User: What surface does this nanobody cover on its target, the addiction module toxin RelE from the Patescibacteria group?

Target: MKKVVILDPQADKEFCKLEDDVQDEFLSLIKMLTENGKLEYPDGKKIDKQLFEARVKIKNIYRGFYAYIRNNQIVILHLFQKKTQKTPLRNLKLAHKRLKIYE

Starting nanobody: EVQLVESGGRLVRTGGSLRLSCAASGFINSYFFLGWFRQAPGKEREVVAAIRRSTDKAWHADSVKGRFTISRDNAKNTVYLQMNSLKPEDTAVYYCAAIGFFTSSDSYVLYWGQGTQVTVSS

Advisor: It covers a helical face and a neighbouring strand. Target V5, L7, F15, L27 and I30 form a hydrophobic patch, bordered by polar residues including D12, Q23, D24, K31 and E35. All structures and outcomes here are computed predictions, not measurements. Numbering is sequential along each chain, with no antibody scheme. Each candidate is compared with the template, the best design so far.

User: Should I prioritize N29->S/T55->S when choosing which binders to make?

Advisor: There is no particular reason to; predicted binding is about the same. In CDR1, S29 keeps asparagine's hydrogen bonds to the target L7 backbone and adds packing against target L7 and D12. In CDR2, position 55 only grazes the target either way. The starting design remains the template.

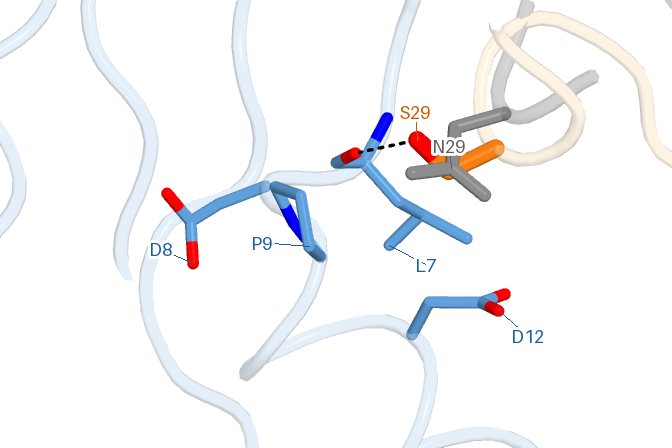
N29->S near target L7 and D12, with the old side chain gray, the new one orange and target residues blue. In every panel, a dashed line is a polar contact in that particular model; the discussion ignores those that don't recur across predictions.

User: What's the likely effect of S30->G/G100->Q?

Advisor: A predicted gain in binding. In CDR3, G100 has no stable contact, whereas Q100 hydrogen-bonds to the target V5 backbone and rests against target I30, plausibly anchoring the loop to the strand. Binder position 30 stays marginal, and binder N29 loses its backbone pairing with target L7. Neither edit is tested alone, and both enter the template.

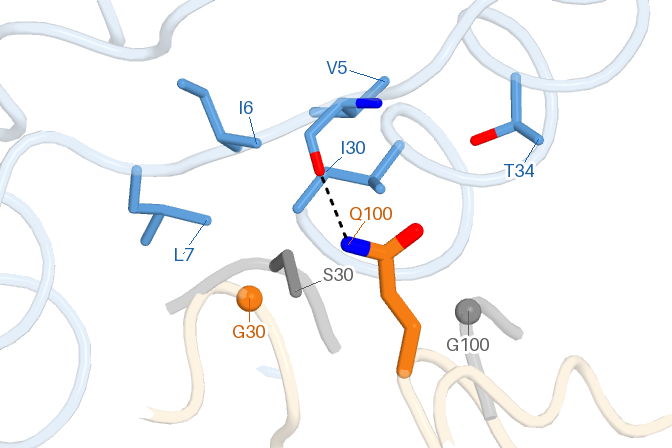
G100->Q and S30->G near target V5, L7 and I30.

User: In the computational model, does T55->S/F101->Y tighten or loosen the complex?

Advisor: It tightens the modelled complex. In CDR3, Y101 keeps phenylalanine's contact with target K31, adds target L27 and hydrogen-bonds to target E35. Position 55 still just brushes target D20, so tyrosine, with its added hydroxyl, is the more plausible contributor, though it isn't isolated. Both edits carry forward.

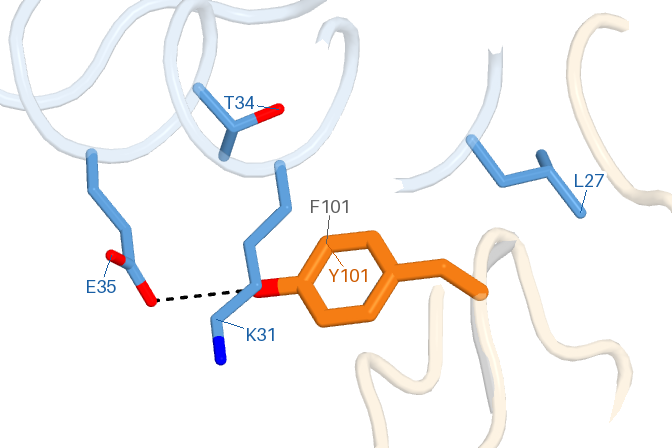
F101->Y near target L27, K31 and E35.

User: Relative to the template, would S55->K/Y101->E be expected to raise or lower binding?

Advisor: It is expected to lower it sharply. No reliable pose emerges, so the new contacts are unknown. Glutamate removes the ring lying against target L27 and K31 and may be repelled by target E35, but the lysine could also contribute. The template stays.

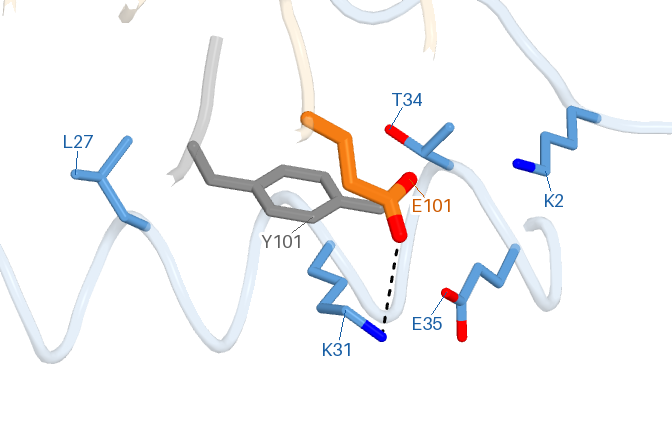
Y101->E near target L27, K31 and E35.

User: Should I prioritize Q100->G/Y101->F?

Advisor: No, deprioritize it; predicted binding falls steeply. Glycine gives up the target V5 backbone bond and target I30 packing. Phenylalanine contacts target K31 and T34 but cannot hydrogen-bond to target E35. A new salt bridge from binder K57 to target D24 apparently cannot compensate, and neither reversal is kept.

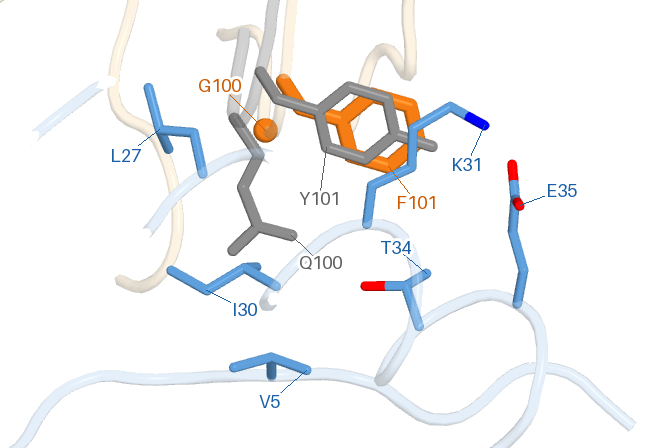
Y101->F and Q100->G near target V5, I30, K31 and E35.

User: What's the likely effect of K57->N/Q100->F/D106->R?

Advisor: A large predicted loss. F100 still meets target I30 but has no amide for the target V5 backbone. In CDR3, R106 replaces a salt bridge to target K31 with a like-charge pairing, and binder Y101 loses its bond to target E35. These changes seem to outweigh the hydrogen bond that N57, in CDR2, gains to target D20. The template is unchanged.

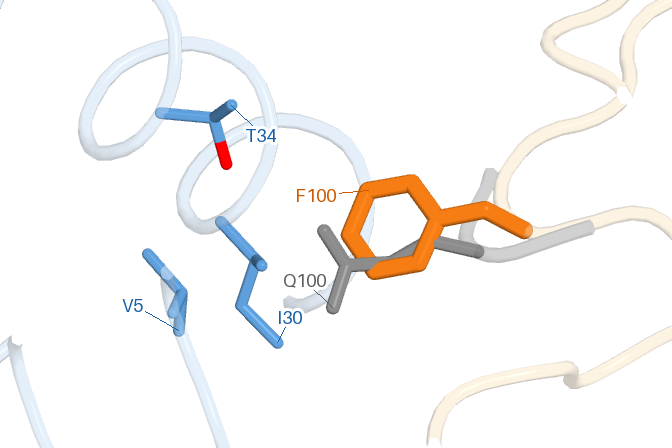
Q100->F near target V5, I30 and T34.

User: Does I28->T/N29->S/K57->S tighten or loosen the modelled complex?

Advisor: It is predicted to tighten it. S29 keeps a hydrogen bond to the target L7 backbone while its packing shifts from target I6 to D12. Binder positions 28 and 57 make little or no contact before or after, but binder S55 gains a hydrogen bond to target D20. The bond from Y101 to target E35 disappears, suggesting it is dispensable. All three edits join the template.

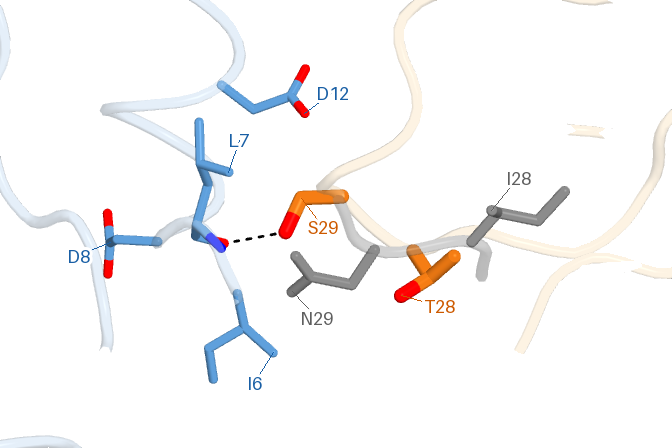
N29->S and I28->T near target I6, L7 and D12.

User: Would L34->I/T103->V be expected to raise or lower binding?

Advisor: Raise it, according to the prediction. In CDR3, T103 has no lasting contact, while V103 sits against target L27. Exchanging a hydroxyl for a methyl plausibly suits that hydrophobic neighbour. Position 34, in CDR1, engages the target in neither form, so any effect there would be indirect. This candidate becomes the template.

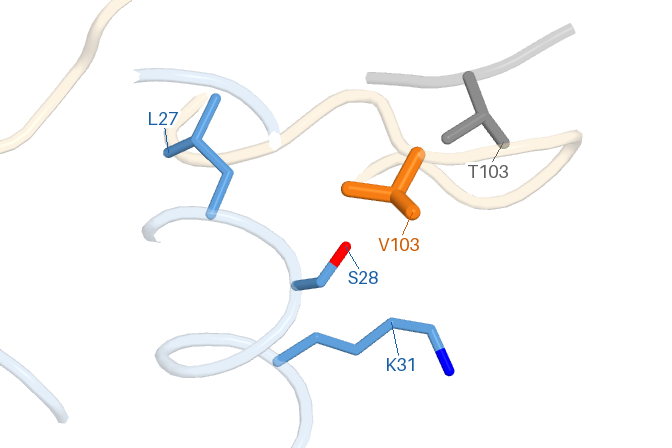
T103->V near target L27, S28 and K31.

User: Should I prioritize F32->H/V103->T/S107->Y?

Advisor: No; predicted binding drops a long way. In CDR1, F32 nestles among target L7, D12, F15, C16 and L27, and the smaller, more polar histidine lets go of D12 and C16. T103 loses target L27, and the binder G30 backbone loses a hydrogen bond to target D12. Binder position 107 makes no stable contact either way. Poorer hydrophobic packing is a reasonable explanation, and the template stays.

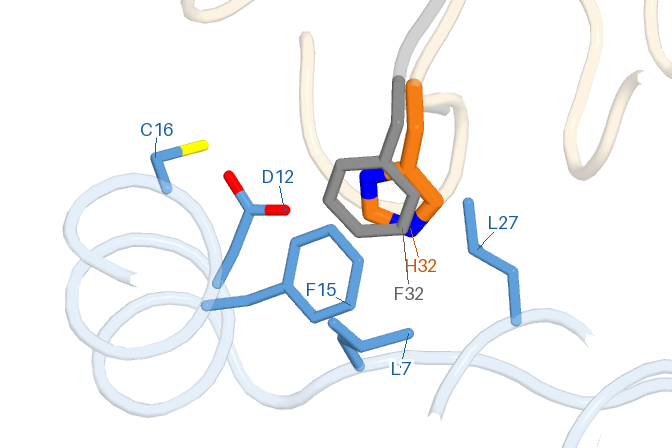
F32->H near target L7, F15, C16 and L27.

User: What's the likely effect of S29->N/R52->T?

Advisor: A large loss in computed binding, with no dependable pose. In the template, R52 of CDR2 forms salt bridges with target D20 and D24 and hydrogen-bonds to target Q23. Short, neutral threonine is unlikely to replace that network. Earlier templates accommodate N29, which points to position 52 without proving it. Neither edit is kept.

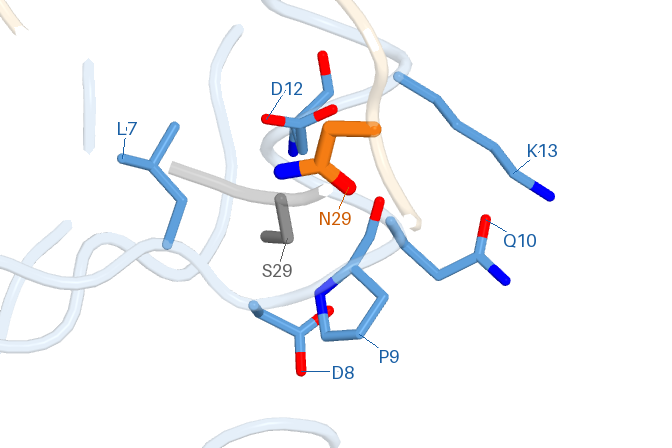
S29->N, laid onto the template's pose, near target L7 and D12.

User: In the model, does Y31->T/S107->Y tighten or loosen the complex?

Advisor: Neither; the modelled complex is about as tight as before. Position 31 in CDR1 and position 107 in CDR3 lack persistent target contacts with either side chain, which probably explains the tolerance. Binder D106 is no longer close to the like charge of target E35, with no evident benefit. The template stands.

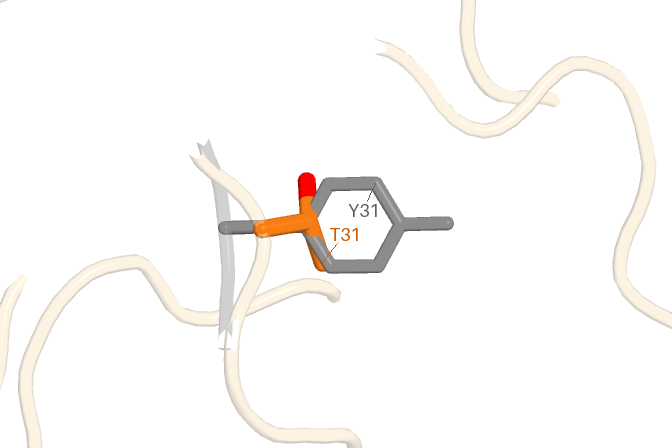
Y31->T, with no target residue close enough to draw.

User: Relative to the template, would T28->K/Y101->M raise or lower binding?

Advisor: It is predicted to lower it greatly. K28 loses threonine's faint contact with target D12. M101 keeps target K31 but trades target L27 for I30 and T34. Elsewhere, binder Q100, F32 and G30 lose contacts with target I30, C16 and D12, respectively. A flexible chain may support this arrangement less well than a ring, though the lysine could share the blame. Both edits are dropped.

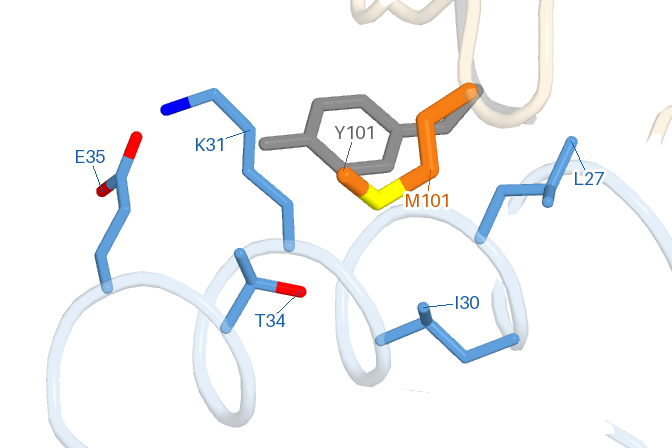
Y101->M near target L27, I30, K31 and T34.

User: Should I prioritize Q100->W/V103->L?

Advisor: No, deprioritize it; predicted binding falls. The larger side chains touch more of the target, W100 reaching V5, L7 and I30, and L103 reaching L27, S28 and K31. However, the hydrogen bond to the target V5 backbone goes, as do CDR1's bonds to target L7 and D12 and its packing against target C16. The bulk may displace that loop. The template stays.

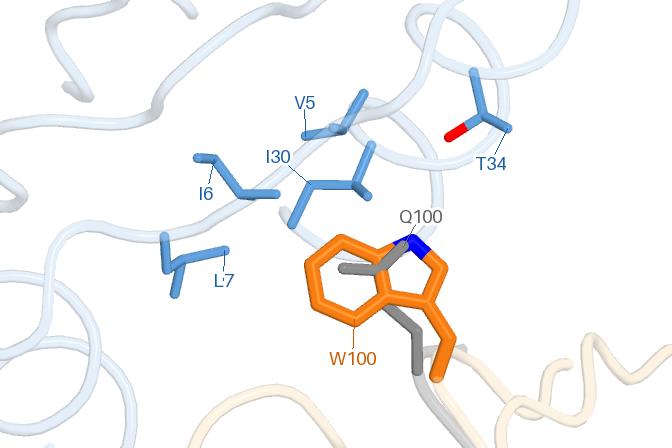
Q100->W near target V5, L7 and I30.

User: What's the likely effect of S54->N/Y101->V?

Advisor: A large loss is expected. In CDR2, N54 exchanges serine's hydrogen bond to target Q23 for one to the target C16 backbone. V101 keeps target K31 but loses L27, perhaps being too short to span both. Binder G30 and F32 again lose their contacts with target D12 and C16, respectively. Either edit could be responsible, and neither carries forward.

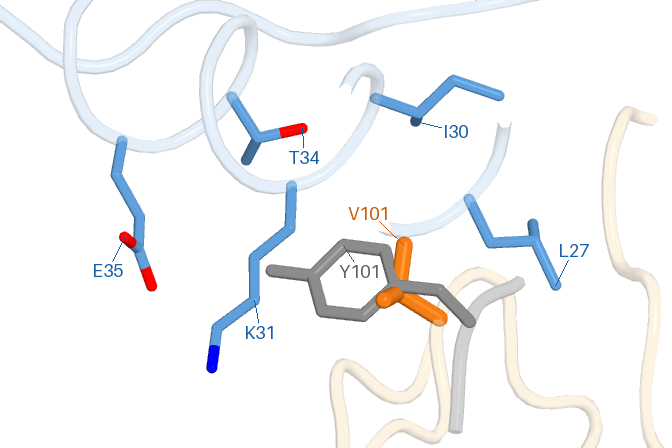
Y101->V near target L27 and K31.

User: Does R52->Y/Q100->F tighten or loosen the modelled complex?

Advisor: It loosens it severely in the model, leaving no trustworthy pose to inspect. Tyrosine lacks arginine's charge for target D20 and D24, and phenylalanine lacks glutamine's amide for the target V5 backbone, so polar anchoring probably suffers in both loops. The template is retained.

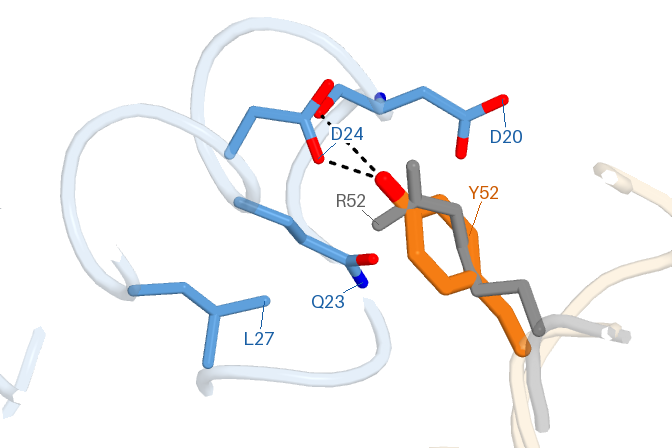
R52->Y near target D20, Q23 and D24.

User: Would G30->S/S57->K be expected to raise or lower binding?

Advisor: Lower it, by a wide predicted margin. S30 loses glycine's backbone bond to target D12 and only skims target V5 and I6. K57 gains a salt bridge to target D24, but binder R52 loses its bridge to target D20, and binder F32 trades target C16 for I30. Glycine may permit a better loop shape, and lysine may compete with R52. Neither edit is adopted.

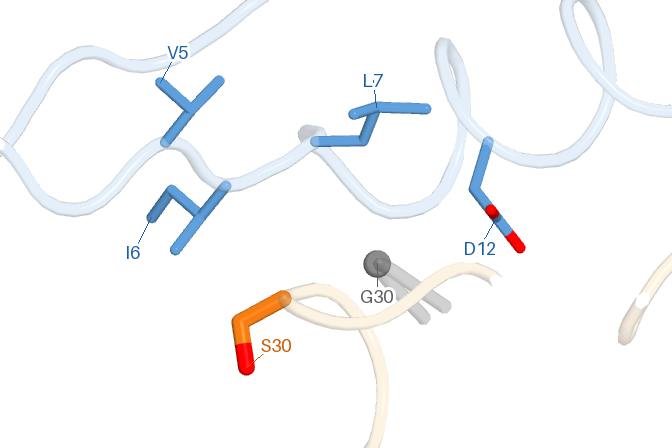
G30->S near target V5, I6 and D12.

User: Which design comes out best overall?

Advisor: The current template, carrying I28->T/N29->S/S30->G/L34->I/T55->S/K57->S/G100->Q/F101->Y/T103->V, is predicted to bind far better than the start.

Its sequence is: EVQLVESGGRLVRTGGSLRLSCAASGFTSGYFFIGWFRQAPGKEREVVAAIRRSSDSAWHADSVKGRFTISRDNAKNTVYLQMNSLKPEDTAVYYCAAIQYFVSSDSYVLYWGQGTQVTVSS

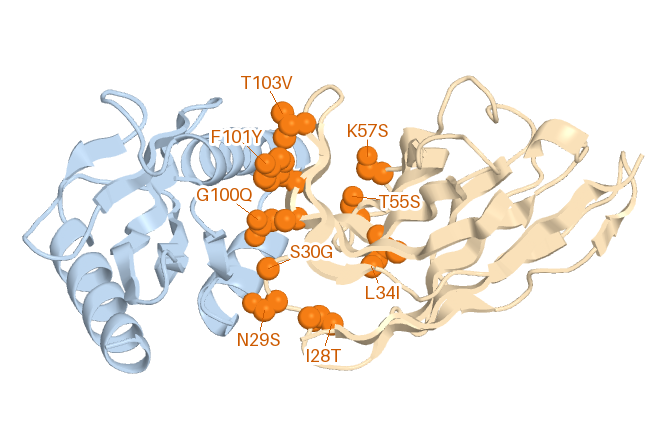
The final complex, with the target pale blue, the binder pale orange and side chains that differ from the start as orange spheres.

User: What does this target want from a binder?

Advisor: The predictions favor a fitted hydrophobic centre surrounded by polar anchors, although grouped edits make each position's preference an inference. In the centre, they favor aromatic rings at binder F32, against target L7, F15 and C16, and at Y101, across target L27 and K31. Binder F33 and a compact V103 also cover target L27.

Around that, they favor positive charge at binder R52 for target D20 and D24, an amide at Q100 for the target V5 backbone, and small residues at S29, G30, S54 and S55 for hydrogen bonds to target L7, D12, Q23 and D20, respectively. Binder R53 and D106 supply salt bridges to target D12 and K31.

Candidates fare worse in the predictions when they remove binder R52, put histidine at 32, replace the ring at 101, put glycine or an aromatic residue at 100, reverse the charge at 106, or restore S30 together with K57. Avoid extra packing that comes at the expense of hydrogen bonds to the target's backbone.